# Designing a minibinder for a DUF3806 domain-containing protein

The target is a DUF3806 domain-containing protein from Gammaproteobacteria. Its binding site is mostly helical, with nonpolar side chains set among charged and polar ones.

Target sequence: MPIDIEMQKERFDSFRKERMPVLHDFSEKLGFKNAHEILINPAAFLEPISSWLSEQDISEDAKNWIIVRIGYFIGELFIEKHGGCWSVCEAPSSRFYGHYVIGGFSSFNNLNALLAPMEAAFELANQPKGRSLSAIVNEIEVGLSGL

Starting minibinder, 78 residues: MSEEEIIDKMESELEENKEKFKKSERRSKRSSSKQKLKKRFLSFLEILVKIAKKLKKEGDKEKLEKIVHIFFENIKFL

In silico complex, binder last:
């Protein structure tokens, strides 16, 4: 289905509201002792979450659940590390048109740098067992830095 | 503001919003998607208050400040 930007804009407030409770629940479900710390120091969770994800056989029933949680995690990780904020991409020529993106990074020279965390999570979740969240995060960071 | 005063403010804000939610719920015969979202969100804020109290008791001022910040940023969505 083609993306409906007006629907995405309409749903954006709900999308933003779900970030923190969904991440906290994810941390709890993965069994982390101090689950709330994912909200204040997501960088500390990258290796443990990446290790867990690499071992998963992702069923079709679980795929959306994982995509949403990994997408929120990627987004919040990059905001914490590099600044920026969530928004709806409104540039019609962008490959991310109508997607929820992170932009306005303070750490990168490219003012037009955008990250689409849900799309990155989707691609990762469709890879077979052995997939690496840490590797994808590194690839994204290298690409955003414009090397 | 002291840590005690900040936590009192967190509790006061949470209780005010819980009261508003209960009044809204009584006026509706059926739970809506928005009411379900608000209920879940209020439960999350309650967890943050409990965590803040625990961090204060443990003397972890740095983490307490971060949790307080998250609480007040998120309560704006109510």
């Amino acid at each position: 289905m083609p993306i409906d930007i007006e629907m995405q804009k309409e749903r954006f407030d709900s999308f933003r509201k779900e970030r923190m409770p969904v991440l906290h629940d994810f941390s709890e479900k993965l069994g982390f002792k101090n689950a709330h710390e994912i909200l204040i120091n997501p960088a500390a969770f990258l290796e443990p979450i990446s290790s867990w994800l690499s071992e998963q056989d992702i069923s079709e029933d679980a795929k959306n659940w994982i995509i949403v949680r990994i997408g929120y995690f990627i987004g919040e990780l990059f905001i914490e590390k590099h600044g920026g904020c969530w928004s709806v991409c409104e540039a019609p020529s962008s490959r991310f048109y109508g997607h929820y993106v992170i932009g306005g990074f303070s750490s990168f020279n490219n003012l037009n740098a955008l990250l689409a965390p849900m799309e990155a999570a989707f691609e990762l979740a469709n890879q077979p067992k052995g997939r690496s969240l840490s590797a994808i995060v590194n690839e994204i960071e290298v690409g955003l830095s414009g090397l | 503001m002291s840590e005690e005063e900040i936590i009192d403010k967190m509790e006061s804000e949470l209780e005010e919003n819980k009261e508003k939610f209960k009044k809204s719920e009584r006026r509706s015969k059926r739970s809506s998607s928005k009411q379900k979202l608000k209920k879940r969100f209020l439960s999350f804020l309650e967890i943050l208050v409990k965590i803040a109290k625990k961090l204060k008791k443990e003397g972890d001022k740095e983490k307490l400040e971060k949790i307080v910040h998250i609480f007040f940023e998120n309560i704006k969505f109510l």

Binder helix 2 initially lays F41, F44, I47 and I51 across the target's M20, P21, H24, H36 and L39. Binder helix 3 brings K63, K66, I70, N74 and F77 against the target's K17, M20, E37, L39 and I40. All structures and binding changes here are computed predictions, not measurements.

## Candidate 1

What happens when the binder receives F44N and I67L?

Prediction: Affinity is expected to decrease sharply from the starting design. Binder F44 rests against target M20, P21, H24 and L39, while binder I67 only grazes target H36 and I40. The mutant cannot be placed reliably. A small, polar asparagine probably covers this largely nonpolar patch poorly, though I67L may contribute.

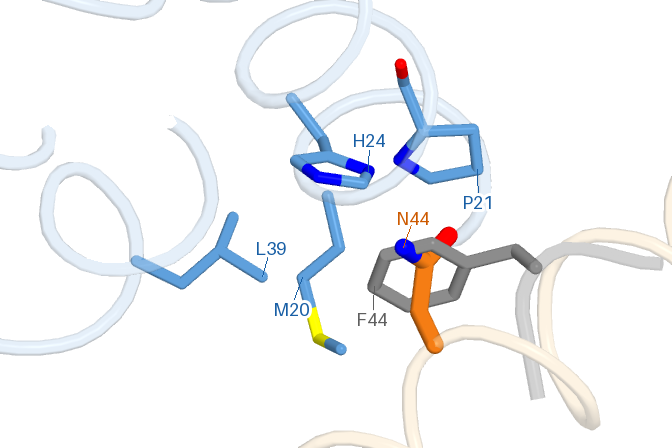
Binder F44N beside target M20, P21, H24 and L39, with the old side chain gray, the new one orange and target residues blue. In every panel, a dashed line is a polar contact in that particular model; some don't hold up in repeat predictions, and the text doesn't count them.

## Candidate 2

How does helix 3 respond to I70Q and F77P?

Prediction: The modelled interface deteriorates severely. Binder I70 and F77 originally touch target L39 and K17, respectively, but no dependable arrangement emerges after mutation. Glutamine brings polarity to a hydrophobic contact, and proline removes a ring contact and can disrupt a helix, so either could be responsible.

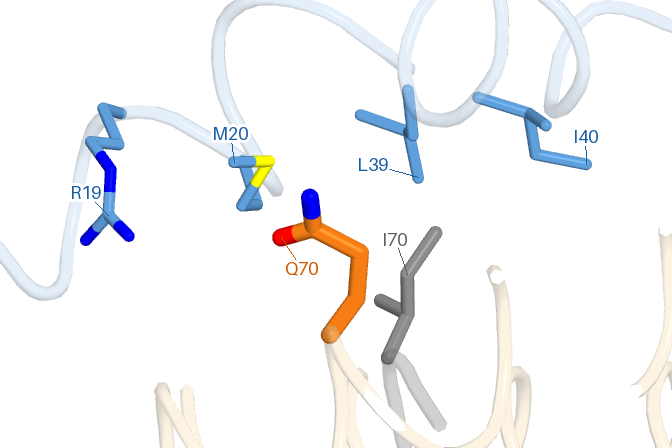
Binder I70Q near target R19, M20, L39 and I40.

## Candidate 3

What do I47H and I70V do together?

Prediction: The pair is predicted to be neutral and is not kept. Binder H47 preserves isoleucine's contact with target H24 and adds a hydrogen bond to it. The shorter binder V70 only skims target L39, while binder I67 settles against target I40. The gains and losses may cancel.

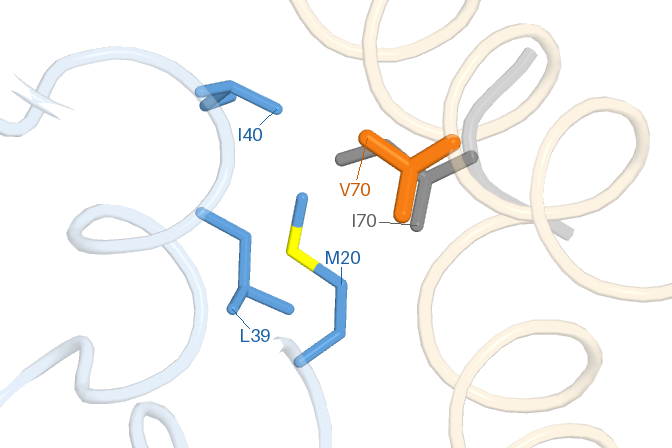
Binder I70V beside target M20, L39 and I40.

## Candidate 4

What if I70V is paired with K63W?

Prediction: This candidate is expected to be a much weaker binder, with no reliable placement. In the starting design, binder K63 forms a salt bridge with target E37 and leans on target I40. Since I70V is tolerated in candidate 3, suspicion falls on tryptophan, which is bulky and cannot supply the positive charge.

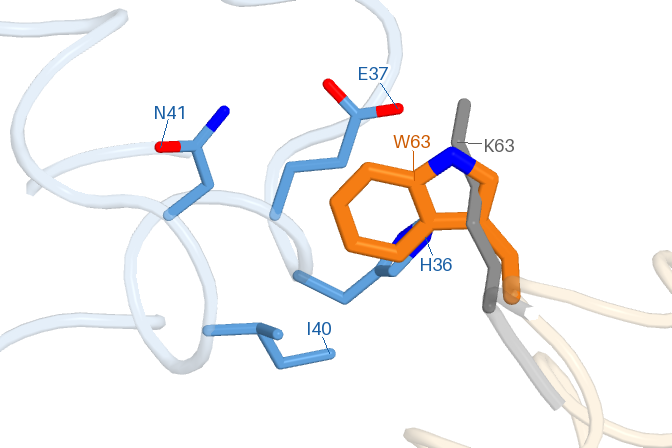
Binder K63W near target H36, E37, I40 and N41.

## Candidate 5

How do F41Y and F44Y, each adding a hydroxyl on helix 2, affect binding?

Prediction: They are predicted to diminish binding greatly. Both binder phenylalanines touch target P21, and binder F44 also meets target M20, H24 and L39. The mutant's position is uncertain, but burying a hydroxyl without a hydrogen-bond partner is a plausible cost.

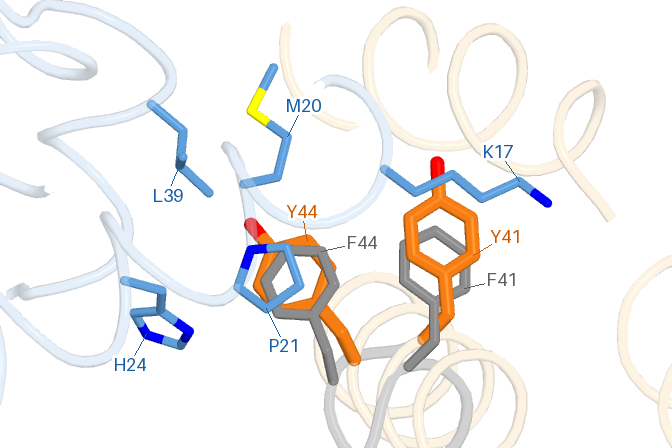
Binder F41Y and F44Y with target K17, M20, P21, H24 and L39.

## Candidate 6

What follows from R40N and I47N in helix 2?

Prediction: Predicted affinity decreases. Binder position 40 makes no lasting target contact as either arginine or asparagine. Binder I47 rests on target H24, and asparagine gives up that contact. This loss is the likelier cause, consistent with histidine retaining the contact in the neutral candidate 3.

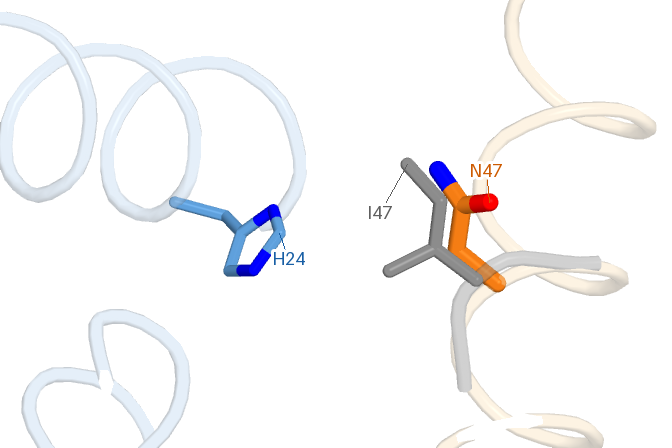
Binder I47N beside target H24.

## Candidate 7

How does the design fare with L48R and K54E?

Prediction: The combination is predicted to be strongly deleterious, leaving the binding geometry unresolved. Binder L48 only brushes target L39, as binder K54 does target N34, so lost contacts explain little. Arginine may put charge too near a nonpolar surface, but the charge reversal at binder position 54 could also matter.

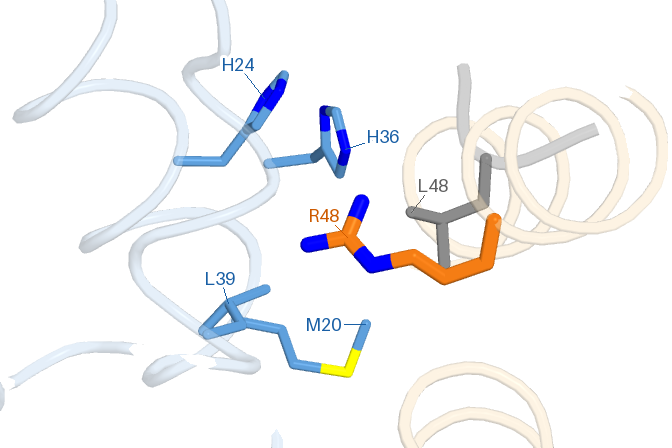
Binder L48R near target M20, H24, H36 and L39.

## Candidate 8

What comes of introducing isoleucines through F44I and N74I?

Prediction: Predicted affinity decreases steeply, and no trustworthy complex emerges. Both original binder residues touch target M20. Isoleucine is hydrophobic but may be unable to span from there to target P21, H24 and L39 as phenylalanine does. Its effect at position 44 cannot be separated from that of N74I.

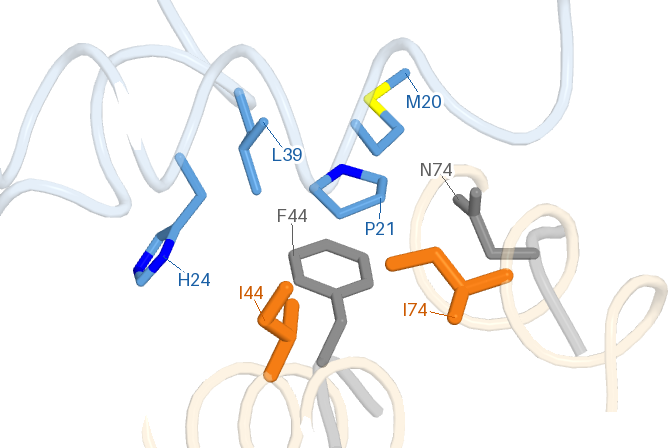
Binder F44I and N74I with target M20, P21, H24 and L39.

## Candidate 9

Where do L37I and K63L take the design?

Prediction: It is expected to be a weaker binder. Binder I37 sits more closely against target E18 than leucine does, and binder I67 gains contact with target I40. Binder L63 still touches target I40 but loses the salt bridge to target E37, suggesting that extra packing does not replace this charge pairing.

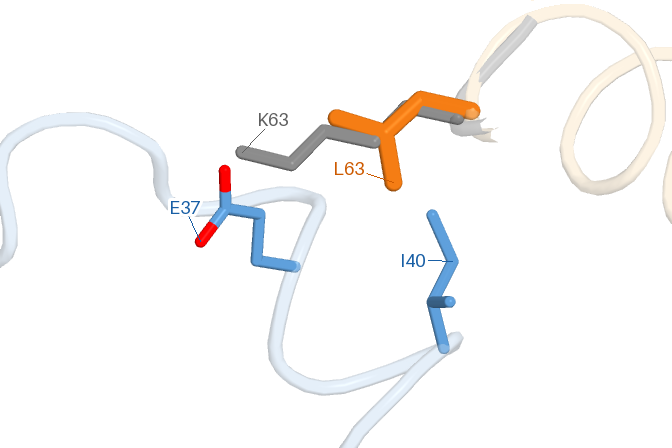
Binder K63L beside target E37 and I40.

## Candidate 10

What is the effect of R40L and F77Y?

Prediction: They are predicted to boost binding, and both carry forward in the best design so far. Binder L40 rests on the nonpolar ring of target P21, whereas arginine has no stable target partner. Binder Y77 retains the ring contact with target K17 and adds a hydrogen bond to target R16. Either gain, or both, could explain the improvement.

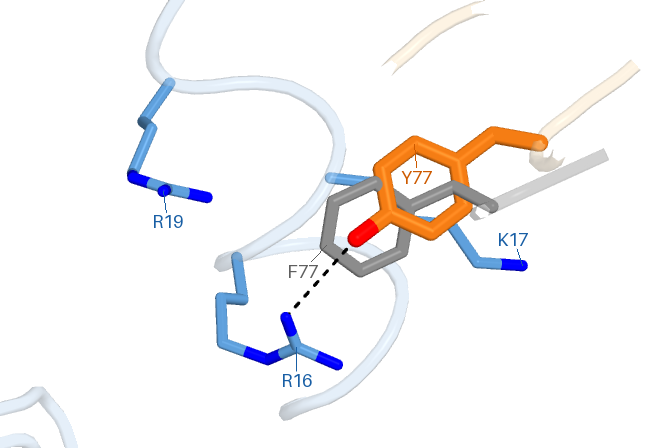
Binder F77Y near target R16, K17 and R19.

## Candidate 11

On this new background, what do F44Y and I70L do?

Prediction: The modelled interface deteriorates badly, with no credible placement. In the best design so far, binder F44 and I70 both touch target M20. This second setback involving F44Y suggests that the surface around target M20, P21, H24 and L39 disfavors a hydroxyl, although another mutation accompanies it each time.

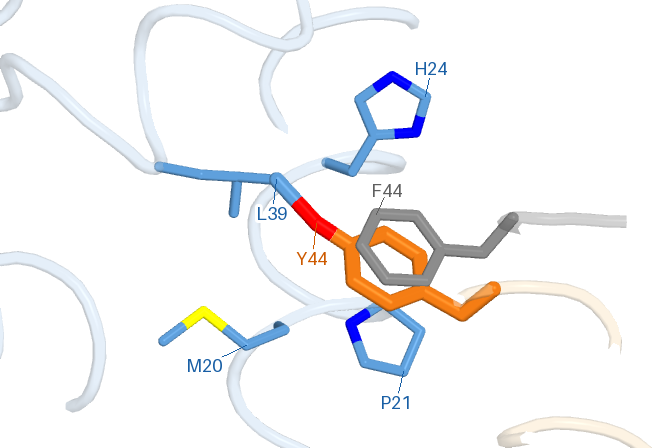
Binder F44Y with target M20, P21, H24 and L39.

## Candidate 12

How does L37I behave alongside I67P?

Prediction: A far weaker binder is expected, and its orientation is unclear. Beforehand, binder L37 lies against target E18, while binder I67 scarcely reaches target H36 and I40. Because candidate 9 retains a defined interface with L37I, the likelier culprit is proline interrupting the backbone hydrogen bonds of helix 3.

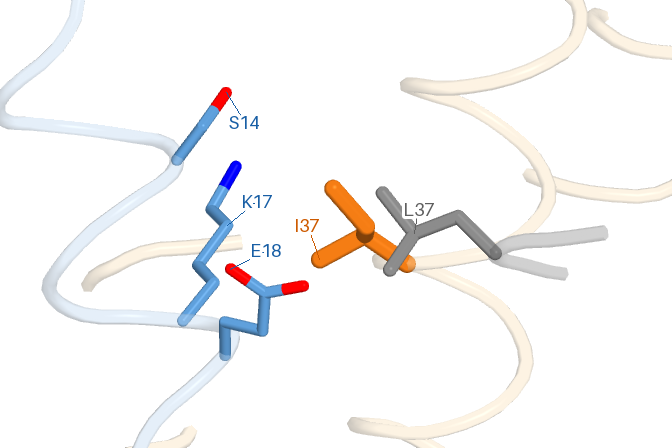
Binder L37I near target S14, K17 and E18.

## Candidate 13

What happens with I70Y and E73D in helix 3?

Prediction: Predicted affinity decreases greatly. Binder I70 contacts target M20, and binder E73 lightly touches target R19, but the mutant's contacts cannot be assigned. Tyrosine may crowd the interface, while the shorter aspartate may hold its negative charge farther from the arginine.

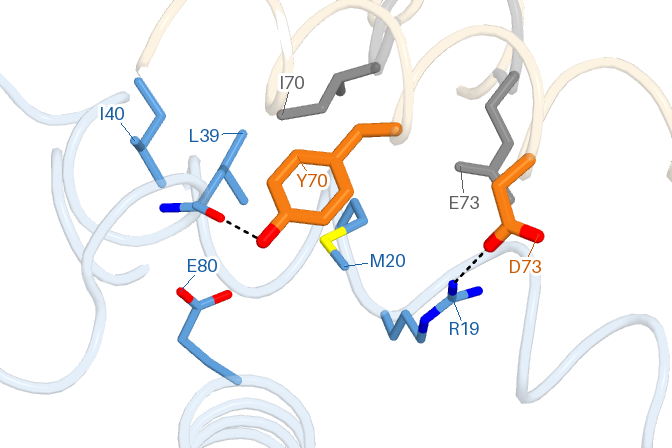
Binder I70Y and E73D with target R19, M20, L39, I40 and E80.

## Candidate 14

What results from combining I51Q and N74L?

Prediction: The pair is predicted to be highly deleterious, with no settled binding arrangement. Binder I51 lies against target H36, a ring that polar glutamine may cover less well. Binder N74 now only grazes target K17, M20 and P21, so its contacts say little about leucine's role.

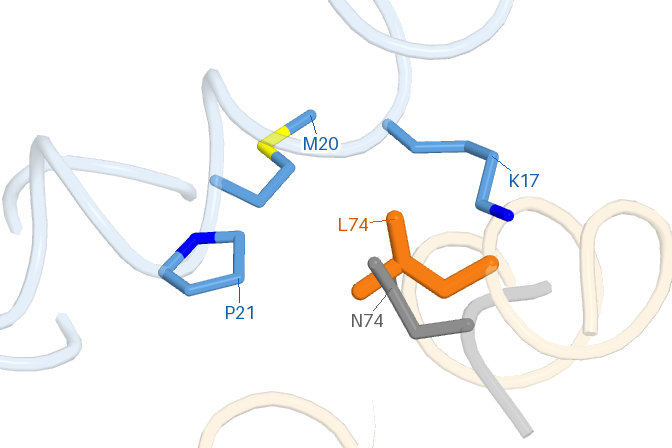
Binder N74L near target K17, M20 and P21.

## Candidate 15

How do F41I and K54R change the interface?

Prediction: The modelled interface improves greatly, and both mutations join the best design so far. Binder R54 hydrogen-bonds to target N34, which lysine hardly reaches, perhaps thanks to arginine's length and additional donors. Binder I41 largely relinquishes phenylalanine's contacts with target K17 and P21. Meanwhile, binder L37 gains target S14 and K17, and binder L40 gains target E18. The smaller isoleucine may let these neighbors settle closer, but neither mutation is tested alone.

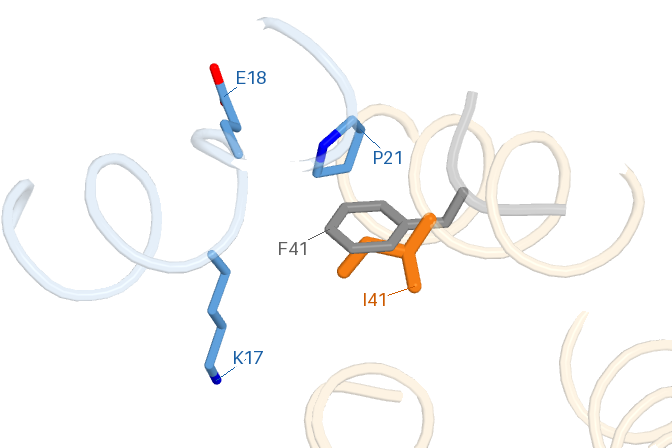
Binder F41I beside target K17, E18 and P21.

## Candidate 16

What about S31M, in a binder loop, with K57R in helix 2?

Prediction: They are predicted to diminish binding drastically, and the binder can no longer be positioned with confidence. Neither original residue touches the target consistently, so the contacts do not explain this result.

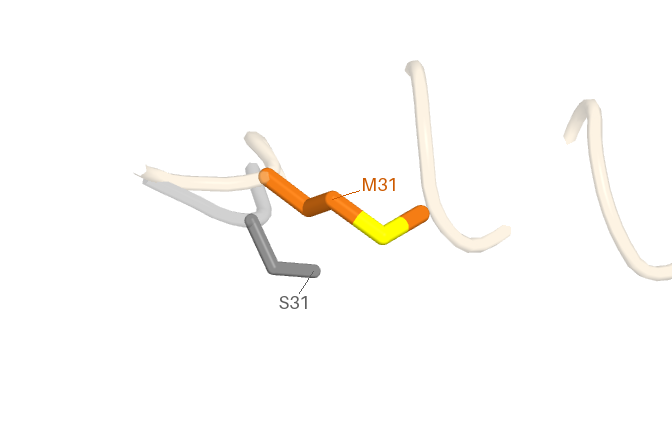
Binder S31M laid onto the earlier design's pose, with no target residue close enough to draw.

## Candidate 17

What do S43N in helix 2 and E65N in helix 3 bring?

Prediction: Predicted affinity is essentially unchanged, and neither mutation is kept. These binder positions have no persistent target contact before or after mutation, which fits a neutral result.

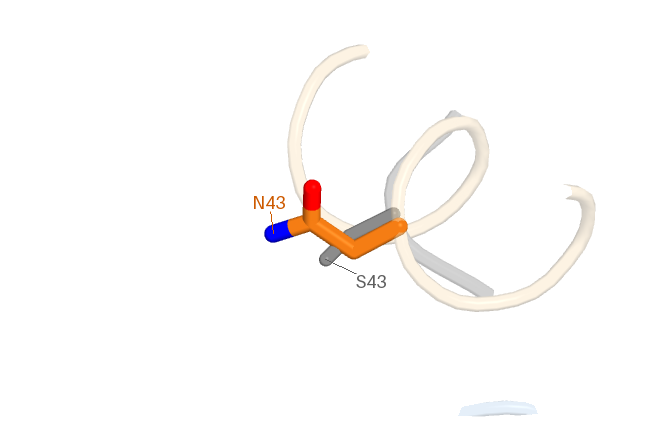
Binder S43N, with no target residue near enough to show.

## Candidate 18

How does L40I work with I70Y?

Prediction: The modelled interface deteriorates. At binder position 40, isoleucine keeps target P21 but loses target E18. Binder Y70 retains target M20, adds contact with target L39 and hydrogen-bonds to its backbone. Binder R54 also gains a hydrogen bond to target H36, binder I67 meets target I40, and binder E73 forms a salt bridge with target R19. These gains leave the decline poorly explained, though the lost packing or the cost of accommodating tyrosine may outweigh them.

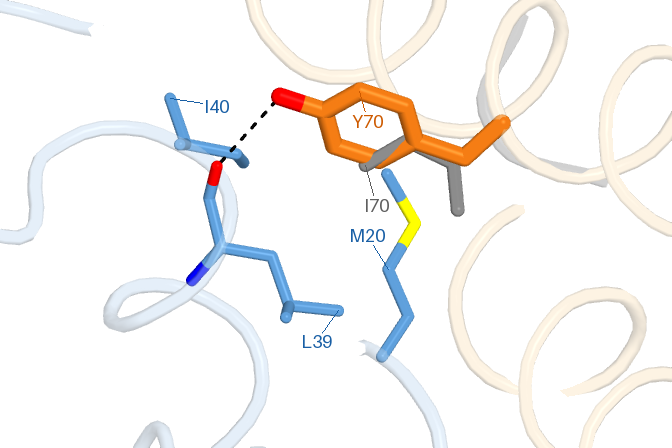
Binder I70Y beside target M20, L39 and I40.

## What the predictions favor

The best design overall is candidate 15, which carries R40L, F41I, K54R and F77Y and is expected to be a much stronger binder than the starting design.

Final sequence: MSEEEIIDKMESELEENKEKFKKSERRSKRSSSKQKLKKLILSFLEILVKIAKRLKKEGDKEKLEKIVHIFFENIKYL

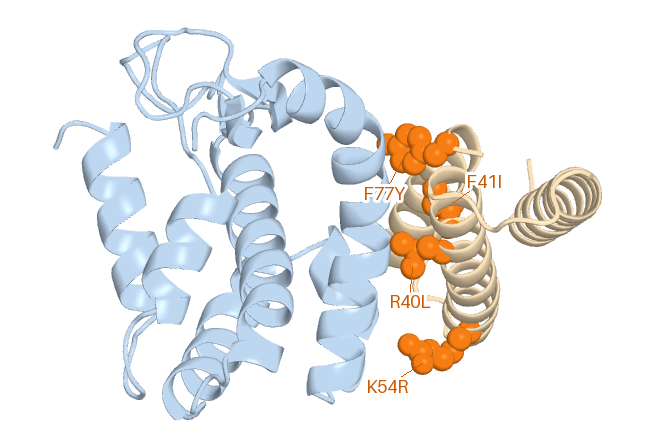
The final complex, with the target pale blue, the binder pale orange and side chains that differ from the start as orange spheres.

The predictions favor a hydrophobic center built on binder F44, facing target M20, P21, H24 and L39. Binder isoleucines surround it: I47 on target H24, I51 and I67 on target H36, and I70 on target M20. Binder leucines L37 and L40 extend the packing over target S14, K17, E18 and P21, with isoleucine rather than an aromatic ring at binder position 41.

Around this center, they favor matched polar partners: binder R54 with target N34, binder Y77 with target R16, and the positive charge of binder K63 with target E37. Binder K63 and K66 also lay their long side chains against target I40.

Because mutations come in pairs, individual preferences remain inferences. With that caution, the predictions argue against replacing binder F44, removing the charge at binder position 63, putting polar amides at binder positions 47, 51 or 70, fitting tyrosine at position 70, or introducing proline into helix 3.